AriR is a small connector protein from the two-component signalling systems of Enterobacterales. The site addressed here is a mostly helical surface, with a hydrophobic middle and charged residues around its rim.

The target sequence, which may cover only one domain: MSEKIDIHSALYDTELAQYFRRAGDMLAEESALLGTIIRNIVAEDGHLTNKAIILSLINALELTSDAAQADRIYKTLEIVVNHTLDDV

The starting design, a minibinder of 76 residues: NRLKREGRRIFLETMFVYLEKRDAASLMSKARRRAFKNTTKKLIRALRALNDGDDEAAKKKYFAEIKKYAAILAAL

Backbone model:
């Protein structure tokens, strides 16, 4: 029994999932990057935290030398921080 | 180059220290969470500007901003 895991299922009706859902294709690259990170975290740890997502994005940034990829990672980080470290 | 690498290092260290010392945000006040969120966004924006910059004066300016915001985060 295998099922796809995407950011909408793994994030369970969060503001982050809703943001990516509304953005659709406009954030497709950021959504794909985040989806890969989430799948890796769940596969390795068995559970998902916002801390693990942020630390994984930071590690990906440290490993990239491509300016365009670095910008995509920074943009994804900004989105995640805005929707997961928020207040009222 | 060196400023870009150092800026990333400062960001990484600041975020690791903060996140390691905080569990879920259950003990953080709303004001503290707002301050952390807003300061982290400014830090990320400075990192993006540093990453995109070729002008040495601009890069030094953004690096100084990264140090400033990292210090604010460390104090939260």
């Amino acid at each position: 029994m295998s099922e796809k895991i995407d950011i909408h299922s793994a994030l369970y009706d969060t503001e982050l999932a809703q943001y990516f859902r509304r953005a659709g294709d406009m954030l497709a690259e950021e959504s794909a990057l985040l989806g890969t990170i989430i799948r890796n975290i769940v596969a390795e740890d068995g559970h998902l935290t916002n801390k693990a997502i942020i630390l994984s994005l930071i590690n990906a940034l440290e490993l990239t030398s491509d300016a365009a990829q670095a910008d995509r990672i920074y943009k994804t980080l900004e989105i995640v921080v805005n929707h997961t470290l928020d207040d009222v | 180059n060196r400023l870009k690498r150092e800026g990333r290092r400062i960001f990484l260290e600041t975020m690791f220290v903060y996140l390691e010392k905080r569990d879920a945000a259950s003990l953080m006040s709303k004001a503290r969470r707002r301050a952390f969120k807003n300061t982290t966004k400014k830090l990320i924006r400075a990192l993006r500007a540093l990453n995109d910059g070729d002008d040495e004066a601009a890069k030094k300016k953004y690096f100084a901003e990264i140090k400033k915001y990292a210090a604010i985060l460390a104090a939260l």

On the target, I54, L55, I58, L61, Y74, L77 and V81 make up the hydrophobic patch, with L85 in a neighbouring loop and the acidic E62, D71, E78 and D86 nearby. The binder meets this surface with the first two of its three helices. Each variant below is built on the running best and compared with it. All structures and outcomes are computed, and none has been checked by experiment.

## Variant 1: K41L

K41, on the binder's second helix, lies against target N82 and hydrogen bonds to it. Following K41L, the target is predicted to be bound better than by the starting design.

Leucine gives up the hydrogen bond but still touches N82, and it adds contacts with target E78 and V81. Binder F16 also picks up target I58. Extra nonpolar contact beside V81 is probably worth more than the lost polar bond. K41L is carried forward.

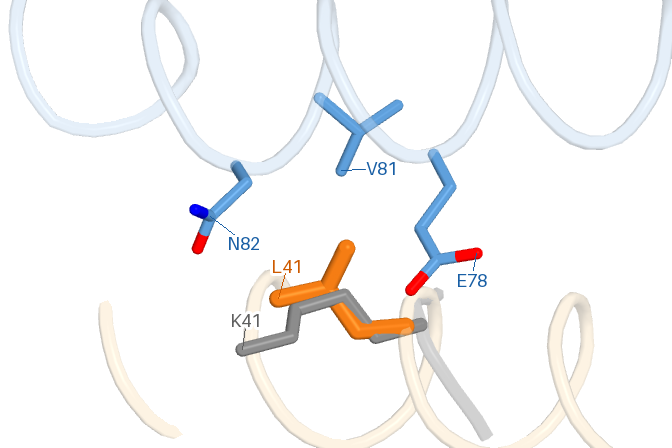
K41L with the old side chain in gray, the new one in orange, and target E78, V81 and N82 in blue. These views use one predicted model apiece and draw its polar contacts as dashes; a bond that most other predictions lack is treated as absent in the text.

## Variant 2: R48N

Further along the second helix, R48 forms salt bridges with target D71 and E78 and rests on Y74 and K75. Versus the running best, the R48N variant is predicted to be a far weaker binder.

Asparagine keeps only the Y74 contact. Binder I44 also loses target Y74, and binder N51 loses its hydrogen bond to the backbone of target A67. A short, neutral side chain seems to lack both the reach and the charge for this acidic rim.

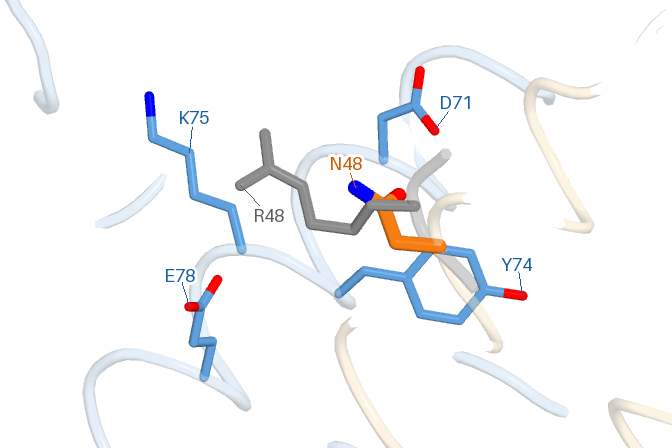
R48N beside target D71, Y74, K75 and E78.

## Variant 3: R8M+R48E

R8, on the binder's first helix, touches target L61 and hydrogen bonds to the backbone of L61 and T64. It becomes methionine, while R48, the partner of target D71 and E78, becomes glutamate. R8M+R48E behaves in the prediction as a severely compromised binder.

M8 still touches L61 but makes neither hydrogen bond. E48 stays on target Y74 and puts a negative charge next to D71 and E78. Both the lost bonds and the repulsion could contribute.

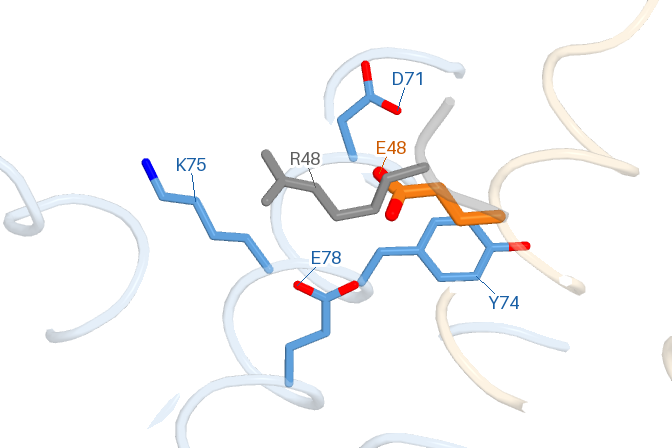
R48E with target D71, Y74, K75 and E78.

## Variant 4: R22E+L47G

R22, on the first helix, only grazes target N50, K51 and L85, while L47, on the second, sits against target Y74. With R22E+L47G, predicted binding goes up.

E22 grazes the same three residues, and G47 hardly reaches Y74. Binder R48 now lies against target D71 but loses its salt bridge to E78. These contacts do not explain the gain. A negative charge may suit the neighbourhood of target K51, but neither mutation is tested alone. Both are carried forward.

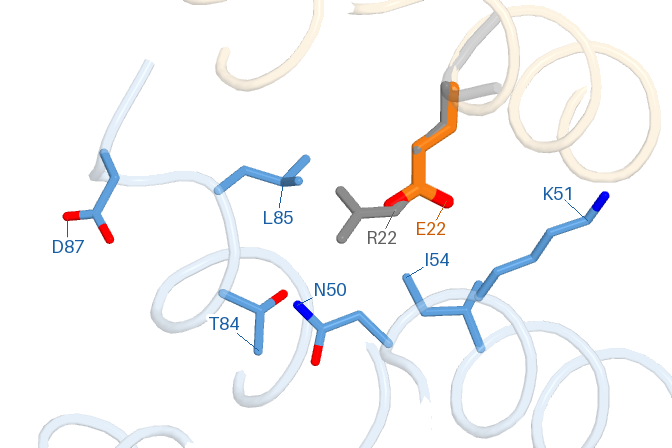
R22E among target N50, K51, I54, T84, L85 and D87.

## Variant 5: D23E+K68E

D23, on the first helix, touches target K51 and forms a salt bridge with it. K68, on the third, has no lasting contact with the target. D23E+K68E pushes predicted binding downward.

Neither glutamate holds a contact, and the binder shifts. Its F63 comes onto target I58, L61 and E62, while its R8 loses the bond to T64 and its F11 leaves L61 and Y74. The missing salt bridge may be part of the cause, although the charge reversal at 68 cannot be excluded.

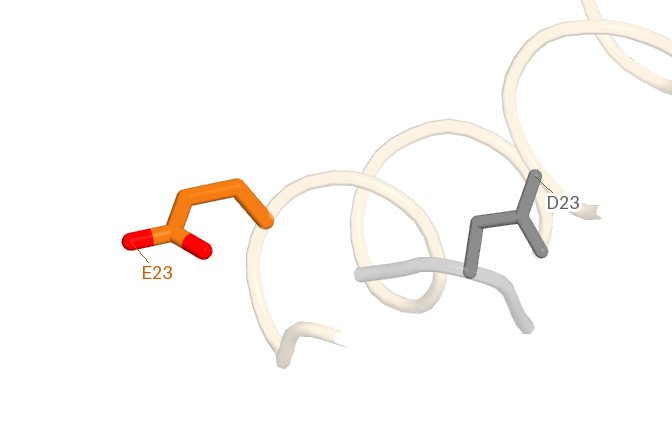
D23E with the old binder laid onto the new pose and no target residue close enough to draw.

## Variant 6: D52N

D52, on the second helix, sits close to the like charge of target D71. Following D52N, the target is expected to be bound about as well as by the running best.

Asparagine replaces the repulsion with a hydrogen bond to D71, and small contacts appear elsewhere, but binder R48 no longer lies against D71. These changes may cancel out. The running best keeps D52.

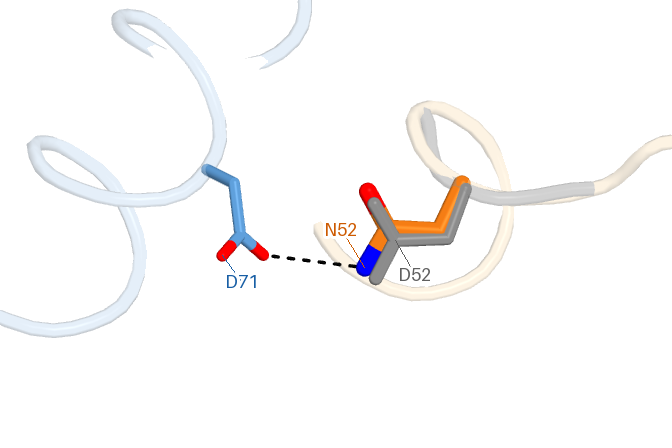
D52N next to target D71.

## Variant 7: L19F+N51E

L19, on the first helix, contacts target K51, I54, L55 and I58. N51, on the second, touches target Y74 and hydrogen bonds to the backbone of A67. Versus the running best, L19F+N51E is predicted to be the stronger binder.

F19 trades K51 for L85, linking the target's hydrophobic helix face to its loop. Binder E51 swaps the A67 bond for one to Y74. Nearby contacts rearrange, with binder L12 gaining target I58 and binder M15 gaining L77, while binder K37 loses a salt bridge to D86. The ring plausibly fills the patch better, and the new hydrogen bond may help too. Both mutations are carried forward.

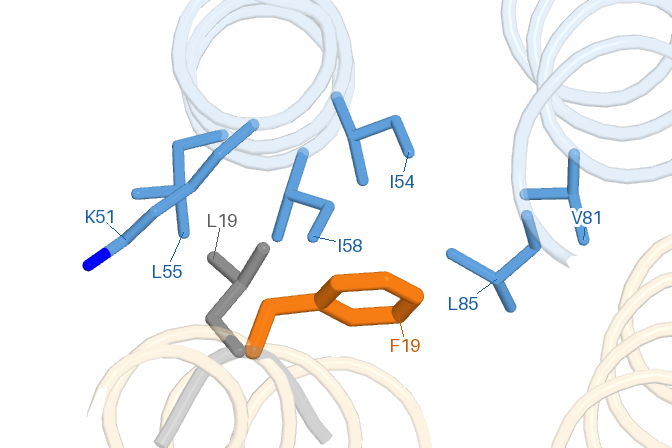
L19F among target K51, I54, L55, I58, V81 and L85.

## Variant 8: F19I+R45H

Binder F19 spans target I54, L55, I58 and L85, and R45, on the second helix, forms a salt bridge with target E78. F19I+R45H is modelled as a compromised binder.

I19 touches target K51 in place of L85, much as leucine did, and H45 makes no steady contact. Shorter reach at 19 and the lost charge pair at 45 are both plausible costs.

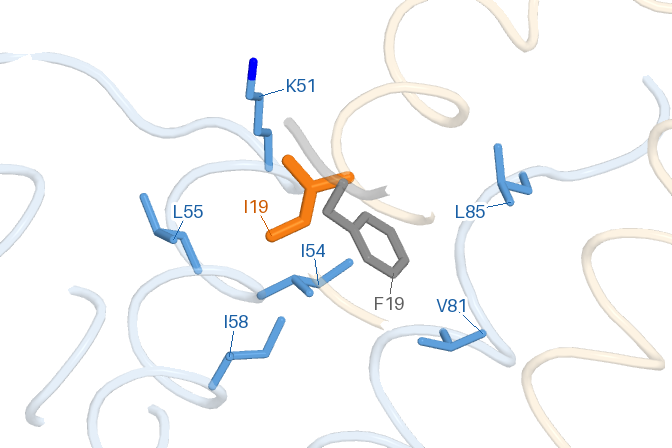
F19I with target K51, I54, L55, I58, V81 and L85.

## Variant 9: F16M+F19L

F16 lies on target I58, N59 and E62. One helical turn away, F19 covers I54, L55, I58 and L85. With F16M+F19L, computed binding goes down.

M16 touches only target L55, L19 exchanges L85 for K51, and binder M15 loses target L77. Without the two rings, the first helix probably covers the patch less well, though this pair alone cannot show which ring matters.

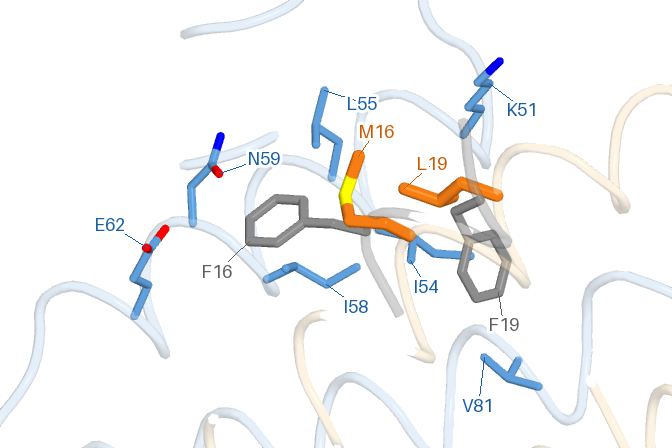
F19L and F16M with target K51, I54, L55, I58, N59, E62 and V81.

## Variant 10: F11D

F11, on the first helix, nestles among target L61, Y74 and L77. F11D pushes predicted binding sharply downward.

Aspartate finds no stable partner, and the binder moves on the target. Its R8 loses both backbone hydrogen bonds, and its L12 leaves target I58. A small charged group is costly to bury among nonpolar side chains, so the likely reading is that F11 helps hold this end of the helix in place.

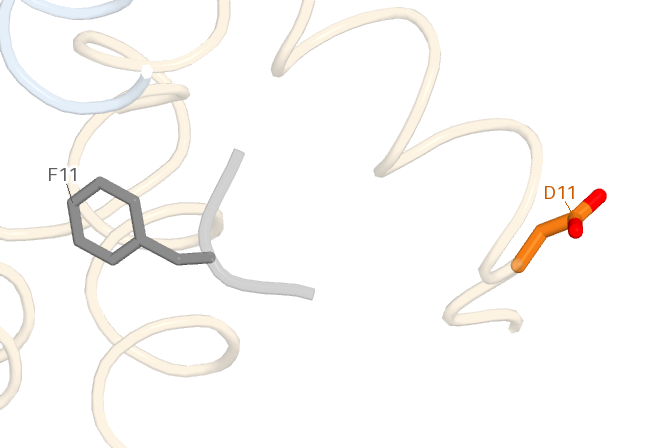
F11D with the old binder overlaid on the new pose and no target residue near enough to show.

## Variant 11: R8Y+D52Y

Binder R8 bonds to the backbone of target L61 and T64, and binder D52 sits near target D71. Following R8Y+D52Y, the target is predicted to be bound far worse than by the running best.

Y8 keeps the bond to L61 but not to T64. Y52 gains hydrogen bonds at target A67 and D71, yet the hydrophobic contacts thin out: binder F11 loses L77, and binder L12 loses I58 and L61. The new bonds apparently cannot pay for a less well seated first helix.

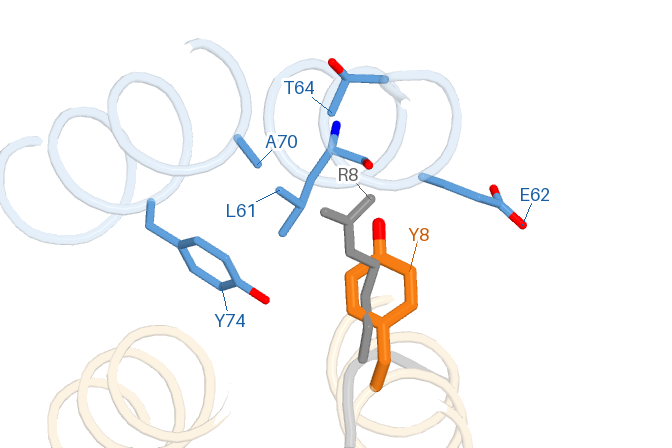
R8Y with target L61, E62, T64, A70 and Y74.

## Variant 12: E20F+T40S

E20, on the first helix, just brushes target K51 and L55, while T40, on the second, rests on target V81. Versus the running best, E20F+T40S is predicted to be much the weaker binder.

The binder cannot be placed reliably, so there are no new contacts to interpret. Serine lacks a methyl group that may matter against V81, but the new ring at 20 could equally be responsible.

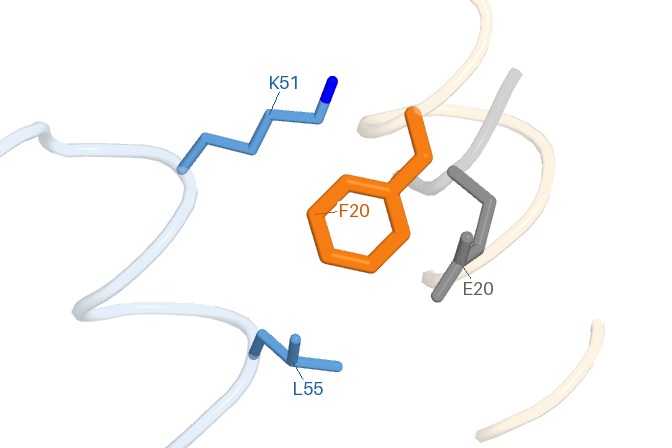
E20F near target K51 and L55.

## Variant 13: R8F+F19W

This pair alters both ends of the first helix's contact face, where R8 bonds to target L61 and T64 and F19 covers I54, L55, I58 and L85. R8F+F19W behaves in the prediction as a badly compromised binder.

The pose shifts, leaving F8 without a steady contact and W19 on L85 alone. Binder F11 loses all three of its partners. Phenylalanine cannot supply arginine's hydrogen bonds, and tryptophan may be too bulky at 19, but their effects are not separated here.

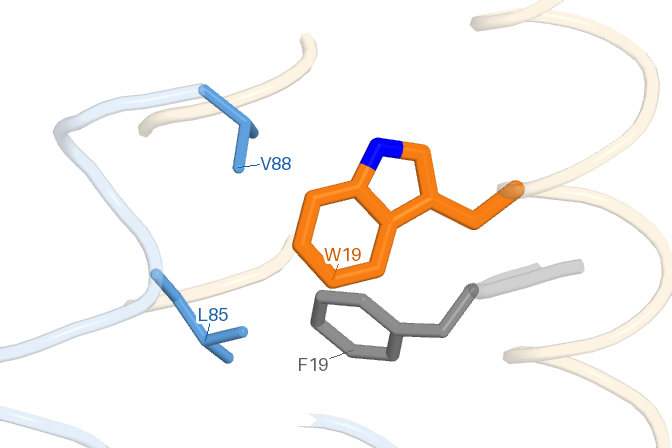
F19W with target L85 and V88, and the old binder laid onto the new pose.

## Variant 14: L12R

L12, on the first helix, sits against target I58, L61 and E62. With L12R, predicted binding goes down steeply.

Arginine gains a salt bridge to target E62 and a hydrogen bond to N59, and keeps I58, but it leaves L61. Binder M15 also loses target L77, and binder E51 loses its hydrogen bond to Y74. Placing a charge against the hydrophobic patch probably costs more than the new polar contacts return.

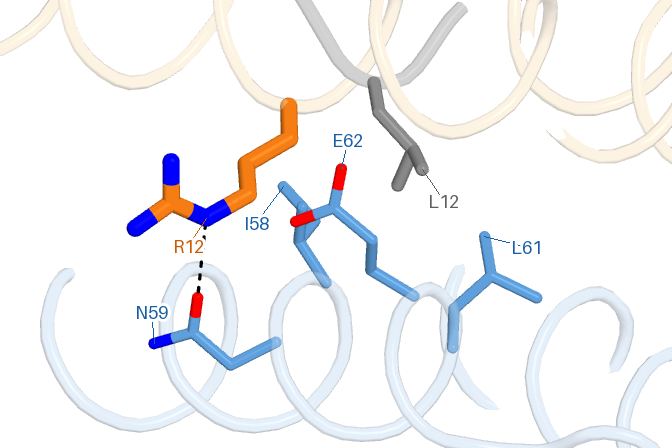
L12R beside target I58, N59, L61 and E62.

## Variant 15: F19L

Here the only change is at binder F19, whose ring touches target I54, L55, I58 and L85. F19L pushes modelled binding downward.

Leucine again takes K51 in place of L85. Binder M15, F16 and F36 lose target L77, N59 and L85, respectively. This isolates a benefit of phenylalanine over leucine, probably its reach across the patch, and suggests that L19F contributes to the gain in variant 7.

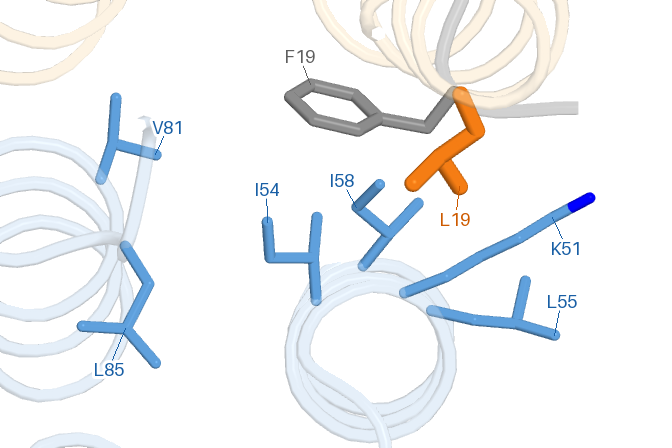
F19L among target K51, I54, L55, I58, V81 and L85.

## Variant 16: F19V+R48M

Binder F19 covers the patch from target I54 to L85. In the running best, R48 pairs with target D71 and lies along Y74 and K75. Following F19V+R48M, the target is expected to be bound far less well.

No dependable arrangement of the complex emerges, so any explanation leans on other variants. Valine is smaller than the leucine and isoleucine already tried at 19, and methionine offers length at 48 without a positive charge.

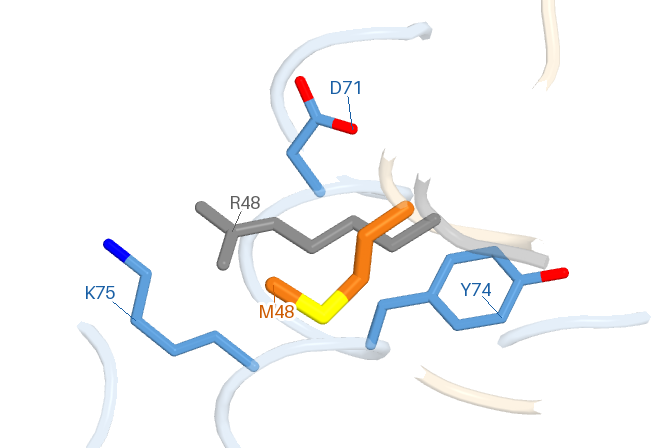
R48M with target D71, Y74 and K75.

## Variant 17: R45K

Binder R45 lies against target E78 and forms a salt bridge with it. Versus the running best, R45K is predicted to be about an equally good binder.

Lysine preserves both the contact and the salt bridge, which the histidine in variant 8 does not. A long, positively charged side chain seems to be enough here. The running best keeps R45.

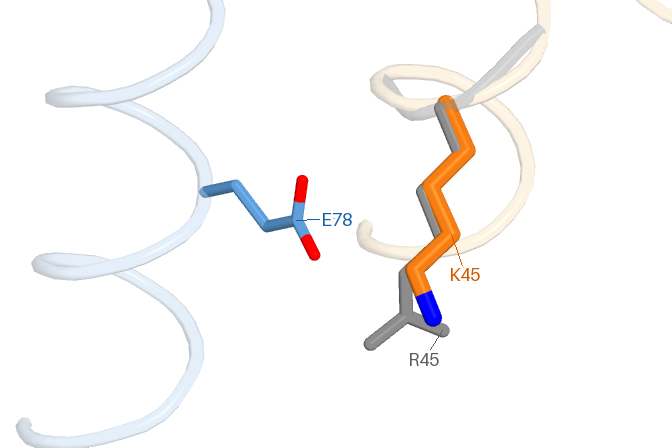
R45K next to target E78.

## Variant 18: F16M+A74E

Binder F16 touches target I58, N59 and E62, while A74, on the binder's third helix, has no steady contact. F16M+A74E is modelled as roughly equivalent to the running best.

M16 settles on target L55 and I58, and binder E74 stays out of the interface. Methionine appears to be an adequate hydrophobic substitute, which, together with variant 15, points to F19L as the main cost in variant 9. Neither mutation is carried forward.

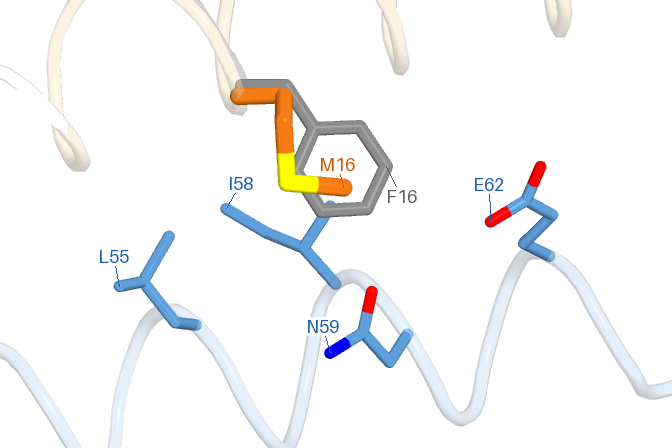
F16M with target L55, I58, N59 and E62.

## The design and its interface

The best design overall is variant 7, which carries L19F+R22E+K41L+L47G+N51E relative to the start. It is predicted to bind far better than the starting design, and its interface is modelled with confidence.

Its sequence: NRLKREGRRIFLETMFVYFEKEDAASLMSKARRRAFKNTTLKLIRAGRALEDGDDEAAKKKYFAEIKKYAAILAAL

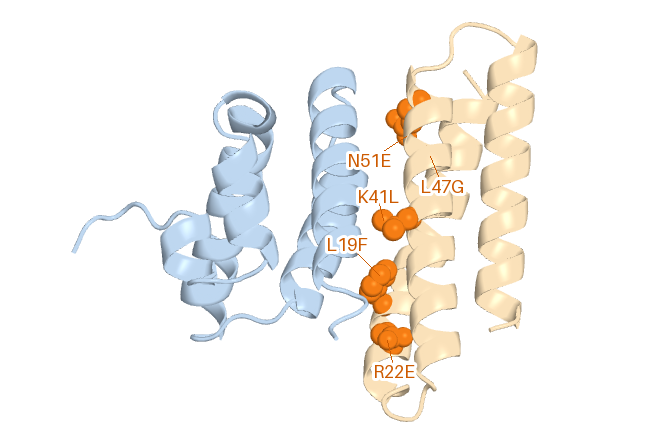
The whole final complex, with the target in pale blue, the binder in pale orange and the side chains that differ from the start as orange spheres.

The predictions favor a binder that lays a continuous hydrophobic face over AriR's patch. On the binder's first helix, F11, L12, M15, F16 and F19 cover the surface from target L61 and L77 across to I54 and L85. Phenylalanine does best of the residues tried at 19, while 16 appears to accept methionine too. On the second helix, T40, L41 and I44 gather around target V81, with leucine preferred to lysine at 41.

At the rim, the predictions favor long, positively charged side chains: arginine at 8 for the backbone of target L61 and T64, arginine at 48 for D71 and Y74, and arginine or lysine at 45 for E78. Every variant that replaces R8 or R48 fares far worse, although R8 is never changed alone. Binder E22, G47 and E51 belong to the best design, but their individual worth is unresolved.

The changes to avoid, on these predictions, are a charge at 11 or 12, a neutral or acidic residue at 48, and a smaller side chain at 19, with tryptophan there also suspect. Added hydrogen bonds and salt bridges are unlikely to help when they come at the expense of the hydrophobic face.